User: The target is a bacterial GRAM domain-containing protein, possibly just one domain of it: MAKFQLSPGETLIGSGMMSIYLKQGLSKKPFQGNIYITNQRACFKISMMPGALDMDLPLEDIRGFSVSGVAIFTQVTIHSRTGENYSFTGFPAKKLQGWLMQLGVQKL
The starting design is a 77-residue minibinder: MSEKTKRFVDYLAENYDEPPDAVLDLFSLFSEKEFNELVEQFERKEAEFGESEKFLEAMNRILAEFAEKYFEKKANN

Predicted structure:
């Protein structure tokens, strides 16, 4: 949270430590970072990589979200309107779903 | 259920805000070997870091890596 800066008029709905799955060779590998859901966008930053956000999706660019797995293996995937898919897991997976639903993002 | 297993299940239930029964049901989907490896990692990280932010960080990563096998199996079918 300390590194994440809000734009004018932007309020934080929720944030938490999660892993993003990135393709590495033939398999997906998790990378730890923080997700930030605001009244304007969904963002993610990998903790060990300085620089720009690894995901920065304005709400109008979000097609929806989907959920796979169960309980501790719940994976939440945010689908962009341009075809990118961002998959997350971690302790706040239930909360993430709630934050997205609070903003009117469709569950697919 | 062993004491080690119960501690691990209760840890997951608390941190994922899930009932312990739901956590237990999930482990019926995995082999005994896969589950035991995860419990061993839990114990090693607990011994290494104690109750710390580093322990939480390590467990979050370990569980994400463990879960990828579940999703890879589903993705391959």
């Amino acid at each position: 949270m300390a590194k994440f800066q809000l734009s004018p008029g932007e309020t934080l709905i929720g944030s938490g430590m999660m892993s993003i799955y990135l393709k590495q060779g033939l398999s997906k590998k998790p990378f730890q970072g923080n997700i930030y859901i605001t009244n304007q966008r969904a963002c993610f930053k990998i903790s060990m990589m300085p620089g720009a956000l690894d995901m920065d999706l304005p709400l109008e660019d979000i097609r929806g979200f989907s959920v796979s797995g169960v309980a501790i293996f719940t994976q939440v995937t945010i689908h962009s309107r341009t075809g990118e898919n961002y998959s997350f897991t971690g302790f706040p997976a239930k909360k993430l779903q709630g934050w997205l639903m609070q903003l009117g993002v469709q569950k697919l | 259920m062993s004491e080690k297993t119960k501690r691990f299940v209760d840890y997951l239930a608390e941190n994922y805000d899930e009932p312990p029964d739901a956590v237990l049901d999930l482990f019926s989907l995995f082999s005994e070997k896969e589950f035991n490896e995860l419990v061993e990692q839990f114990e090693r990280k607990e011994a290494e870091f104690g109750e710390s932010e580093k322990f939480l960080e390590a467990m979050n990563r370990i569980l994400a890596e463990f879960a990828e096998k579940y999703f890879e199996k589903k993705a391959n079918n």
Where do they meet?

Model: The target offers a strand surface bearing Met17, Ser19, Tyr21, Pro30 and Gln32, and loops bearing hydrophobic Ile72, Phe73 and Phe91. Binder helix 4 lies across the strands, while helices 1 and 2 meet the loops. All structures and outcomes here are computed, not measured.

User: What does N60D do to the binder?

Model: It is predicted to be harmless, with no real gain. In helix 4, Asn60 rests against target Phe91, whereas aspartate touches target Met17 and hydrogen-bonds to Ser19 and Gln32. The exchange appears even, and the starting design remains the current lead.

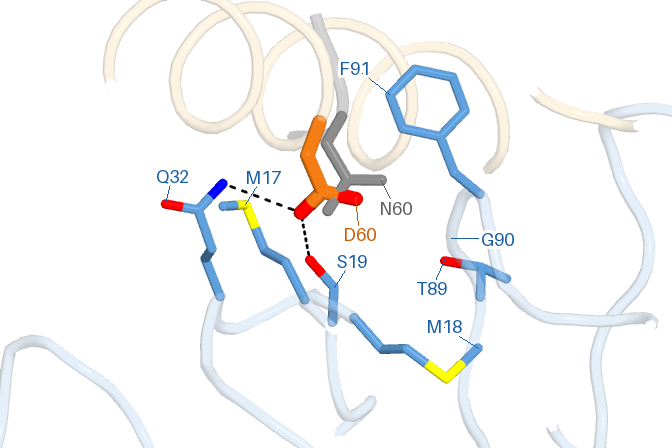
N60D near target Met17, Ser19, Gln32 and Phe91, with the old side chain gray, the new one orange and target residues blue. The close-ups each come from a single predicted structure, whose polar contacts are dashed; a bond that most other predictions lack is treated as absent in the text.

User: And L12Q with N60I?

Model: This mutant underperforms in silico. Binder Leu12, in helix 1, originally meets target Ile72, and Asn60 meets target Phe91, but the mutant cannot be placed reliably. Polar glutamine may suit that isoleucine poorly, though either mutation could be responsible.

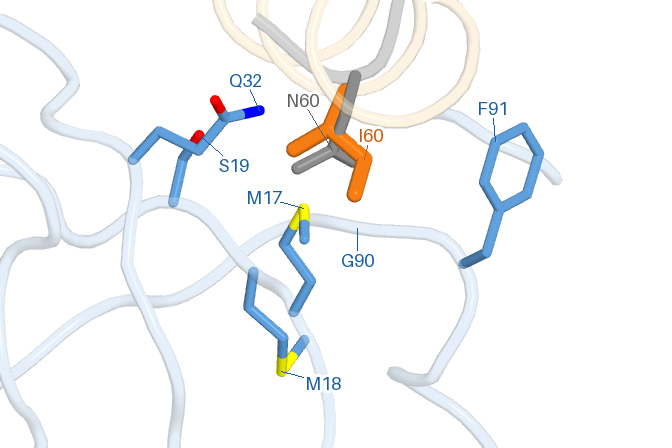
N60I beside target Met17, Ser19, Gln32 and Phe91.

User: What about R61L and E68L?

Model: The modelled interface improves greatly, making this the current lead. Both charged helix 4 residues only graze the target. Now Leu61 sits against target Pro30, and Leu68 against target Tyr21 and Lys28. Leucine plausibly suits these rings and the lysine's hydrocarbon stem, but the two contributions cannot be separated.

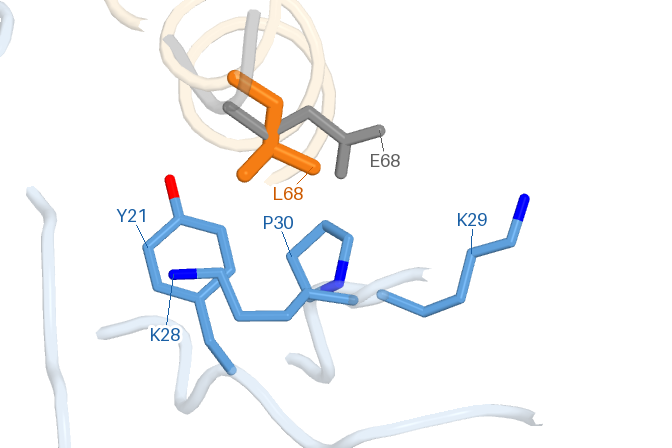
E68L beside target Tyr21, Lys28, Lys29 and Pro30.

User: How do V23F and A64F fare on that background?

Model: Together they are predicted to be very harmful. In the current lead, Val23 of helix 2 brushes target Ile72, while Ala64 of helix 4 touches target Pro30 and makes a backbone hydrogen bond to Tyr21. No dependable complex emerges with the phenylalanines, perhaps because of crowding.

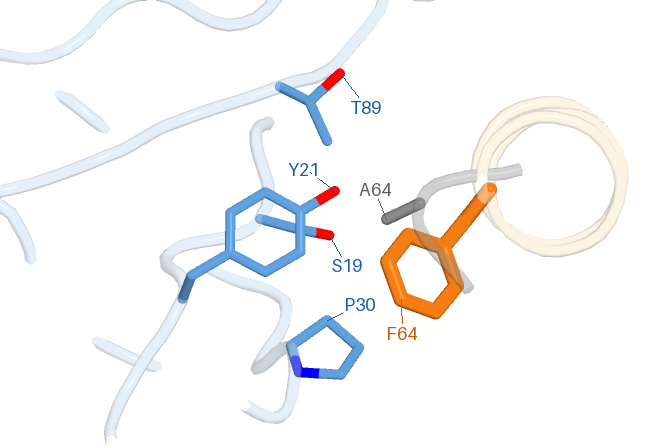
A64F among target Ser19, Tyr21, Pro30 and Thr89.

User: What does E57M do?

Model: It ties with the current lead in silico and is not kept. Like glutamate, methionine at this helix 4 position leans on target Met17. It adds a backbone hydrogen bond to target Gln32, without evident benefit.

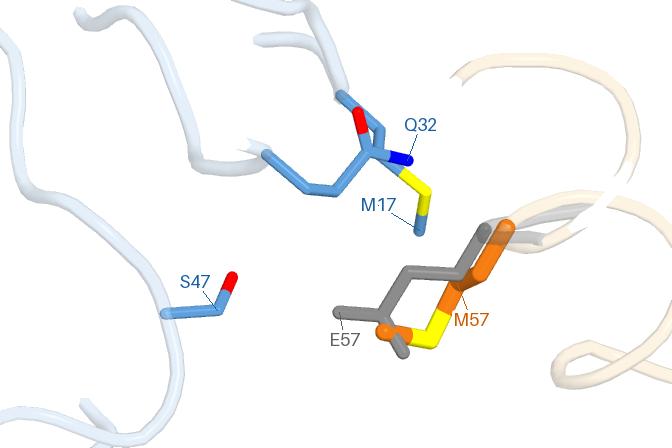
E57M near target Met17, Gln32 and Ser47.

User: And E18K with L56I?

Model: The modelled interface deteriorates. Binder loop residue Glu18 touches target Ala71 and forms a salt bridge with Lys94; lysine keeps neither contact. In helix 4, Ile56 retains leucine's contact with target Met17 but loses Phe91. Both the charge reversal and the lost packing could matter.

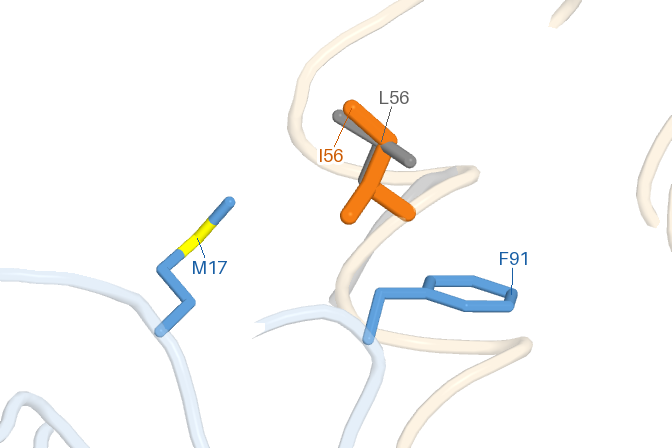
L56I beside target Met17 and Phe91.

User: What happens with A64T?

Model: It underperforms by a wide margin in silico. Threonine touches target Ser19, Tyr21 and Pro30 and hydrogen-bonds to Thr89, but alanine's backbone bond to Tyr21 disappears. Binder Leu61 and Glu65 also lose target Pro30, suggesting that the branched side chain disturbs how the helix sits.

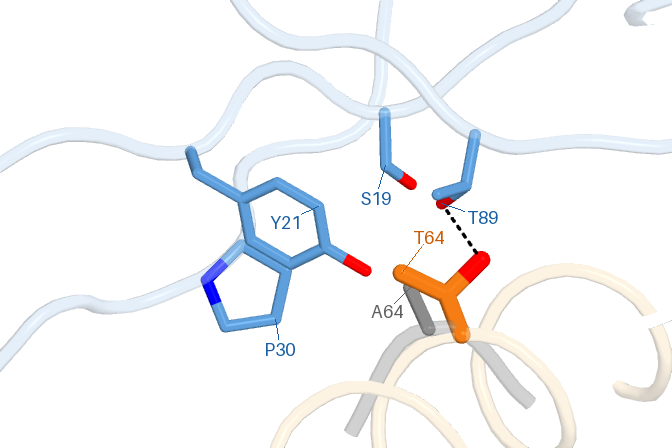
A64T among target Ser19, Tyr21, Pro30 and Thr89.

User: How about E57G, N60F and L68Y together?

Model: The combination is predicted to be very harmful. In the current lead, Glu57 meets target Met17, Asn60 hydrogen-bonds to target Gln32 and the Phe91 backbone, and Leu68 meets target Tyr21 and Lys28. The mutant has no trustworthy placement. Glycine may loosen helix 4, or the rings may not fit.

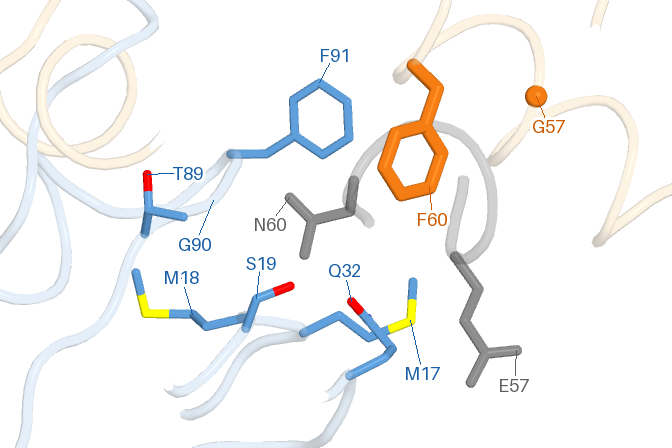
N60F and E57G laid onto the earlier design's pose, near target Met17, Gln32 and Phe91.

User: And D17E, A64S and E65K?

Model: These are predicted to be harmless, but are not carried forward. Binder loop position 17 keeps its backbone bond to target Lys94, and position 65 still touches target Pro30. Ser64 preserves alanine's contacts and adds a hydrogen bond to target Ser19, so serine seems small enough here.

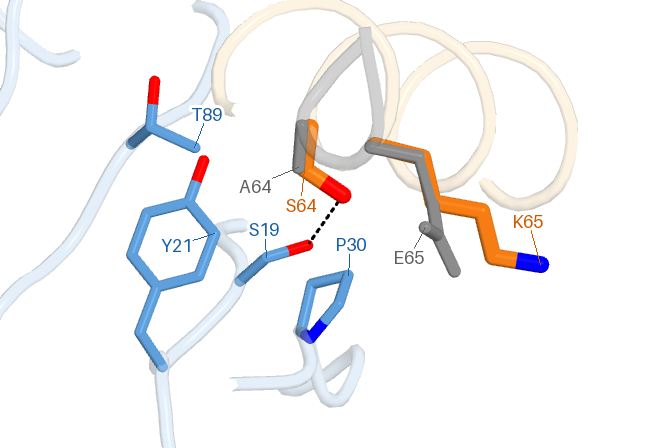
A64S and E65K near target Ser19, Tyr21 and Pro30.

User: What does L12D do?

Model: The mutant underperforms severely in silico. Leu12 only skims target Ile72 in the current lead, yet aspartate leaves no reliable complex. So light a contact hardly explains this; a charge in hydrophobic surroundings may upset the binder's own packing.

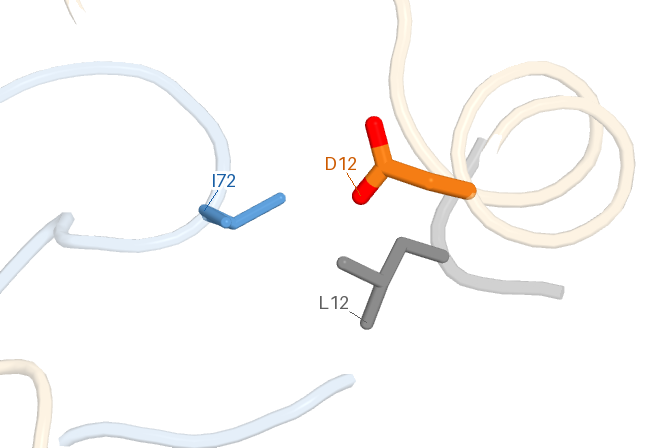
L12D laid onto the earlier design's pose, beside target Ile72.

User: And N60T?

Model: The modelled interface holds level, so the current lead stands. Threonine trades asparagine's hydrogen bonds with target Gln32 and Phe91 for packing against target Met17 and Met18. Those bonds appear replaceable.

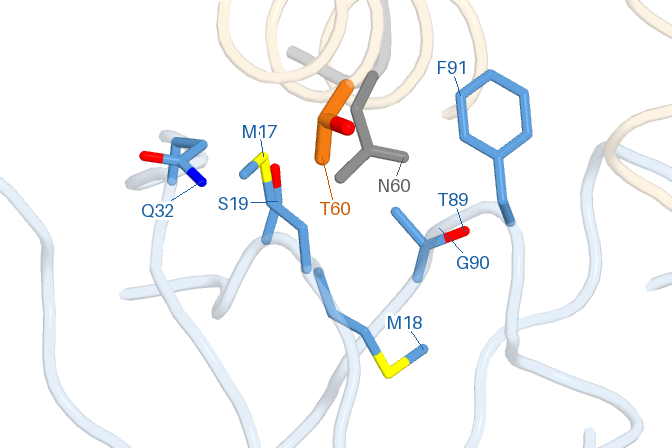
N60T near target Met17, Met18, Gln32 and Phe91.

User: What about E18D, A64V and F66L?

Model: This set is predicted to be highly harmful. It alters the salt bridge partner of target Lys94, the alanine against target Pro30 and a helix 4 ring against target Phe73, and the resulting complex is too uncertain to read. Valine branches like threonine, which makes it a suspect, though its effect is not isolated.

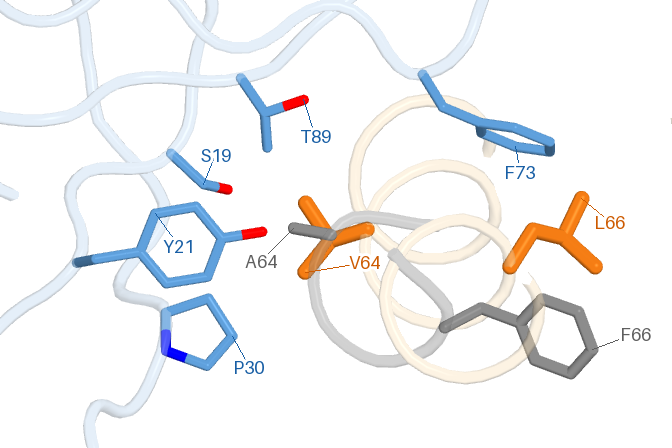
A64V and F66L with target Tyr21, Pro30 and Phe73.

User: How do E65L and F71I fare?

Model: They match the current lead in silico and are not retained. Leu65 touches target Pro30, as glutamate does. Later in helix 4, Phe71 lies against target Ser68 and Gly69, which isoleucine scarcely reaches. New contacts, including binder Tyr70 with target Val70, may compensate.

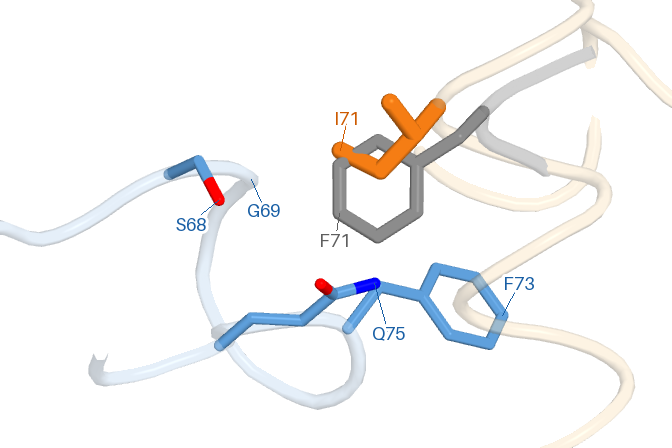
F71I near target Ser68, Gly69, Phe73 and Gln75.

User: And L68W?

Model: It is predicted to be harmful. Tryptophan keeps leucine's contacts with target Tyr21 and Lys28 and adds a hydrogen bond to Ser27. However, binder Asn60 loses packing with target Gln32, and binder Phe66 with target Phe73, so the large ring may shift the helix.

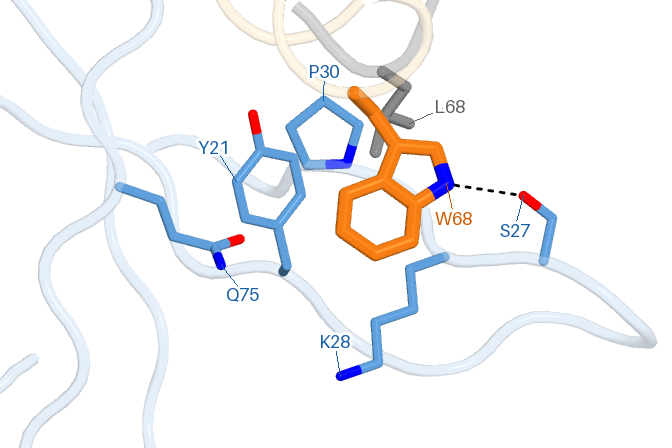
L68W beside target Tyr21, Ser27 and Lys28.

User: What about A64F with E65Y?

Model: The pair underperforms in silico. Both positions still touch target Pro30, and Phe64 rests against target Tyr21, but the backbone bond to that tyrosine is gone. Binder Phe30 also loses target Phe73. Bulk at position 64 is a plausible cause, though Tyr65 may contribute.

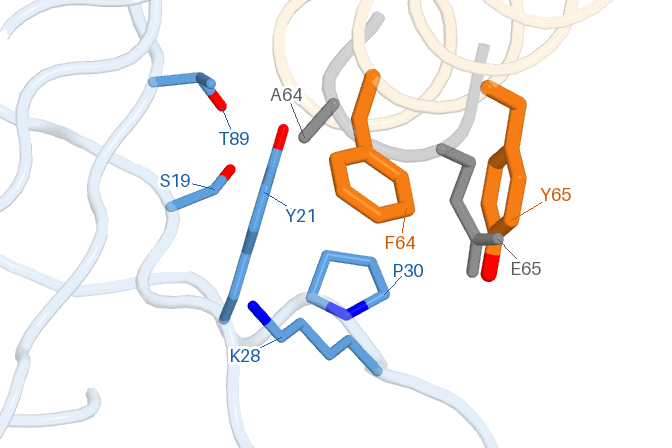
A64F and E65Y near target Tyr21, Lys28 and Pro30.

User: And A64G?

Model: The modelled interface deteriorates. Glycine keeps the backbone bond to target Tyr21 but loses the contact with Pro30. Alanine's methyl group probably both fills a small space and steadies the helix.

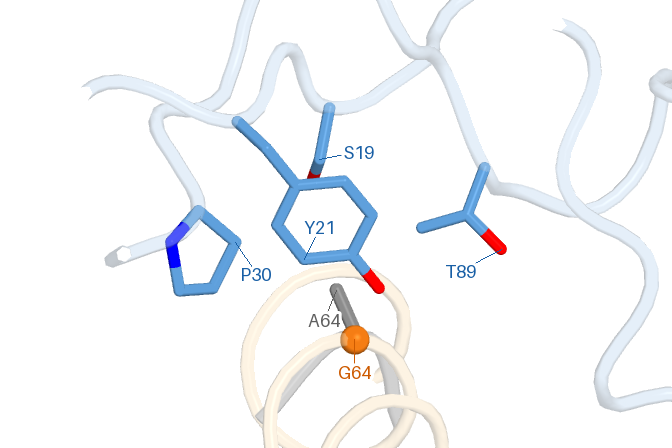
A64G among target Ser19, Tyr21, Pro30 and Thr89.

User: What does L26A do?

Model: It far outperforms the current lead in silico and takes its place. In helix 2, Leu26 touches target Ala71, Ile72 and Phe73, while alanine touches only Phe73. The contacts alone do not explain the gain; a smaller side chain may let this target loop settle more comfortably.

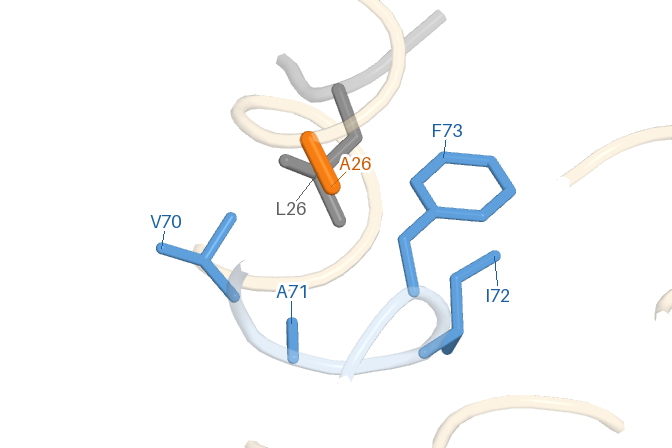
L26A beside target Val70, Ala71, Ile72 and Phe73.

User: How does F71N fare from there?

Model: It is predicted to be harmful. Phe71 covers target Ser68, Gly69 and Gln75, whereas asparagine only grazes the latter two. Since isoleucine is tolerated alongside E65L, hydrophobic character may matter more than the ring itself.

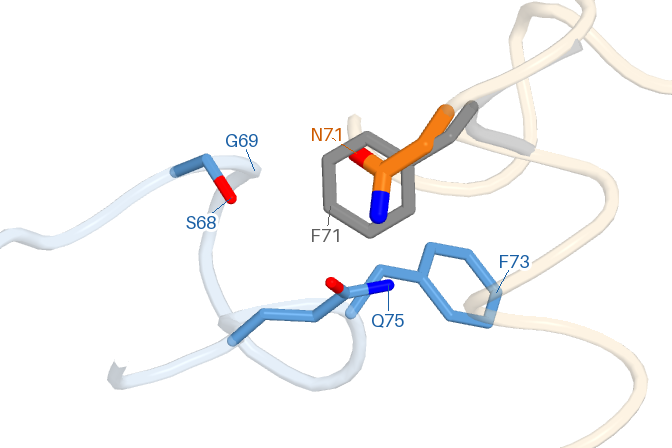
F71N near target Ser68, Gly69 and Gln75.

User: And N60S, L63V and F66A?

Model: The modelled interface improves, and this mutant becomes the current lead. Ser60 meets target Phe91, replacing asparagine's contacts with target Met17 and Ser19 in the preceding lead. Position 63 switches from target Phe91 to Phe73, and Ala66 keeps its Phe73 contact. Binder Ala67 and Tyr70 gain target Phe73 and Val70, respectively. Smaller side chains may seat helix 4 better, but no single mutation can be credited.

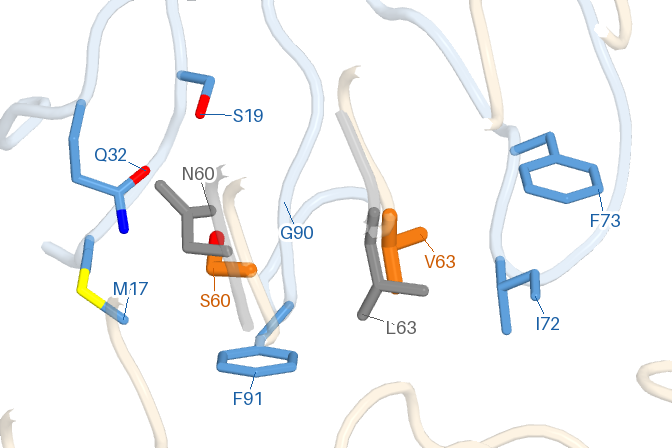
N60S and L63V near target Met17, Ser19, Phe73 and Phe91.

User: Which design is best overall?

Model: The one carrying L26A, N60S, R61L, L63V, F66A and E68L, which far outperforms the start in silico and has a confidently predicted interface.
Its sequence is: MSEKTKRFVDYLAENYDEPPDAVLDAFSLFSEKEFNELVEQFERKEAEFGESEKFLEAMSLIVAEAALKYFEKKANN

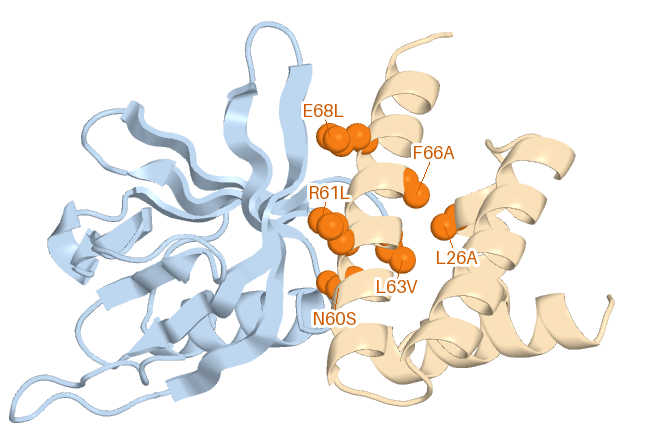
The final complex, with the target pale blue, the binder pale orange and side chains that differ from the start as orange spheres.

User: What does this target want from a binder?

Model: The predictions favor hydrophobic cover for the target's loops: binder Leu12, Tyr16, Val23 and Phe27 around target Ile72, and binder Tyr16 and Leu56 against target Phe91. Around target Phe73, they favor small residues beside binder Phe27 and Phe30, most clearly Ala26, with Val63 and Ala66 supported only together with Ser60.

Across the strands, they favor binder Leu61 and Leu68 as a pair against target Pro30, Tyr21 and Lys28, and a hydrophobic residue at binder position 71. Binder position 64 appears to need alanine or perhaps serine, preserving the backbone bond to target Tyr21. Position 60 accepts several small polar residues, and positions 57 and 65 allow some variety.

They disfavor aspartate at binder position 12, tryptophan at 68, asparagine at 71, and glycine or branched side chains at 64. Mutants with several changes also suggest avoiding bulky hydrophobic residues at 60 and 64, and keeping binder Glu18 opposite target Lys94.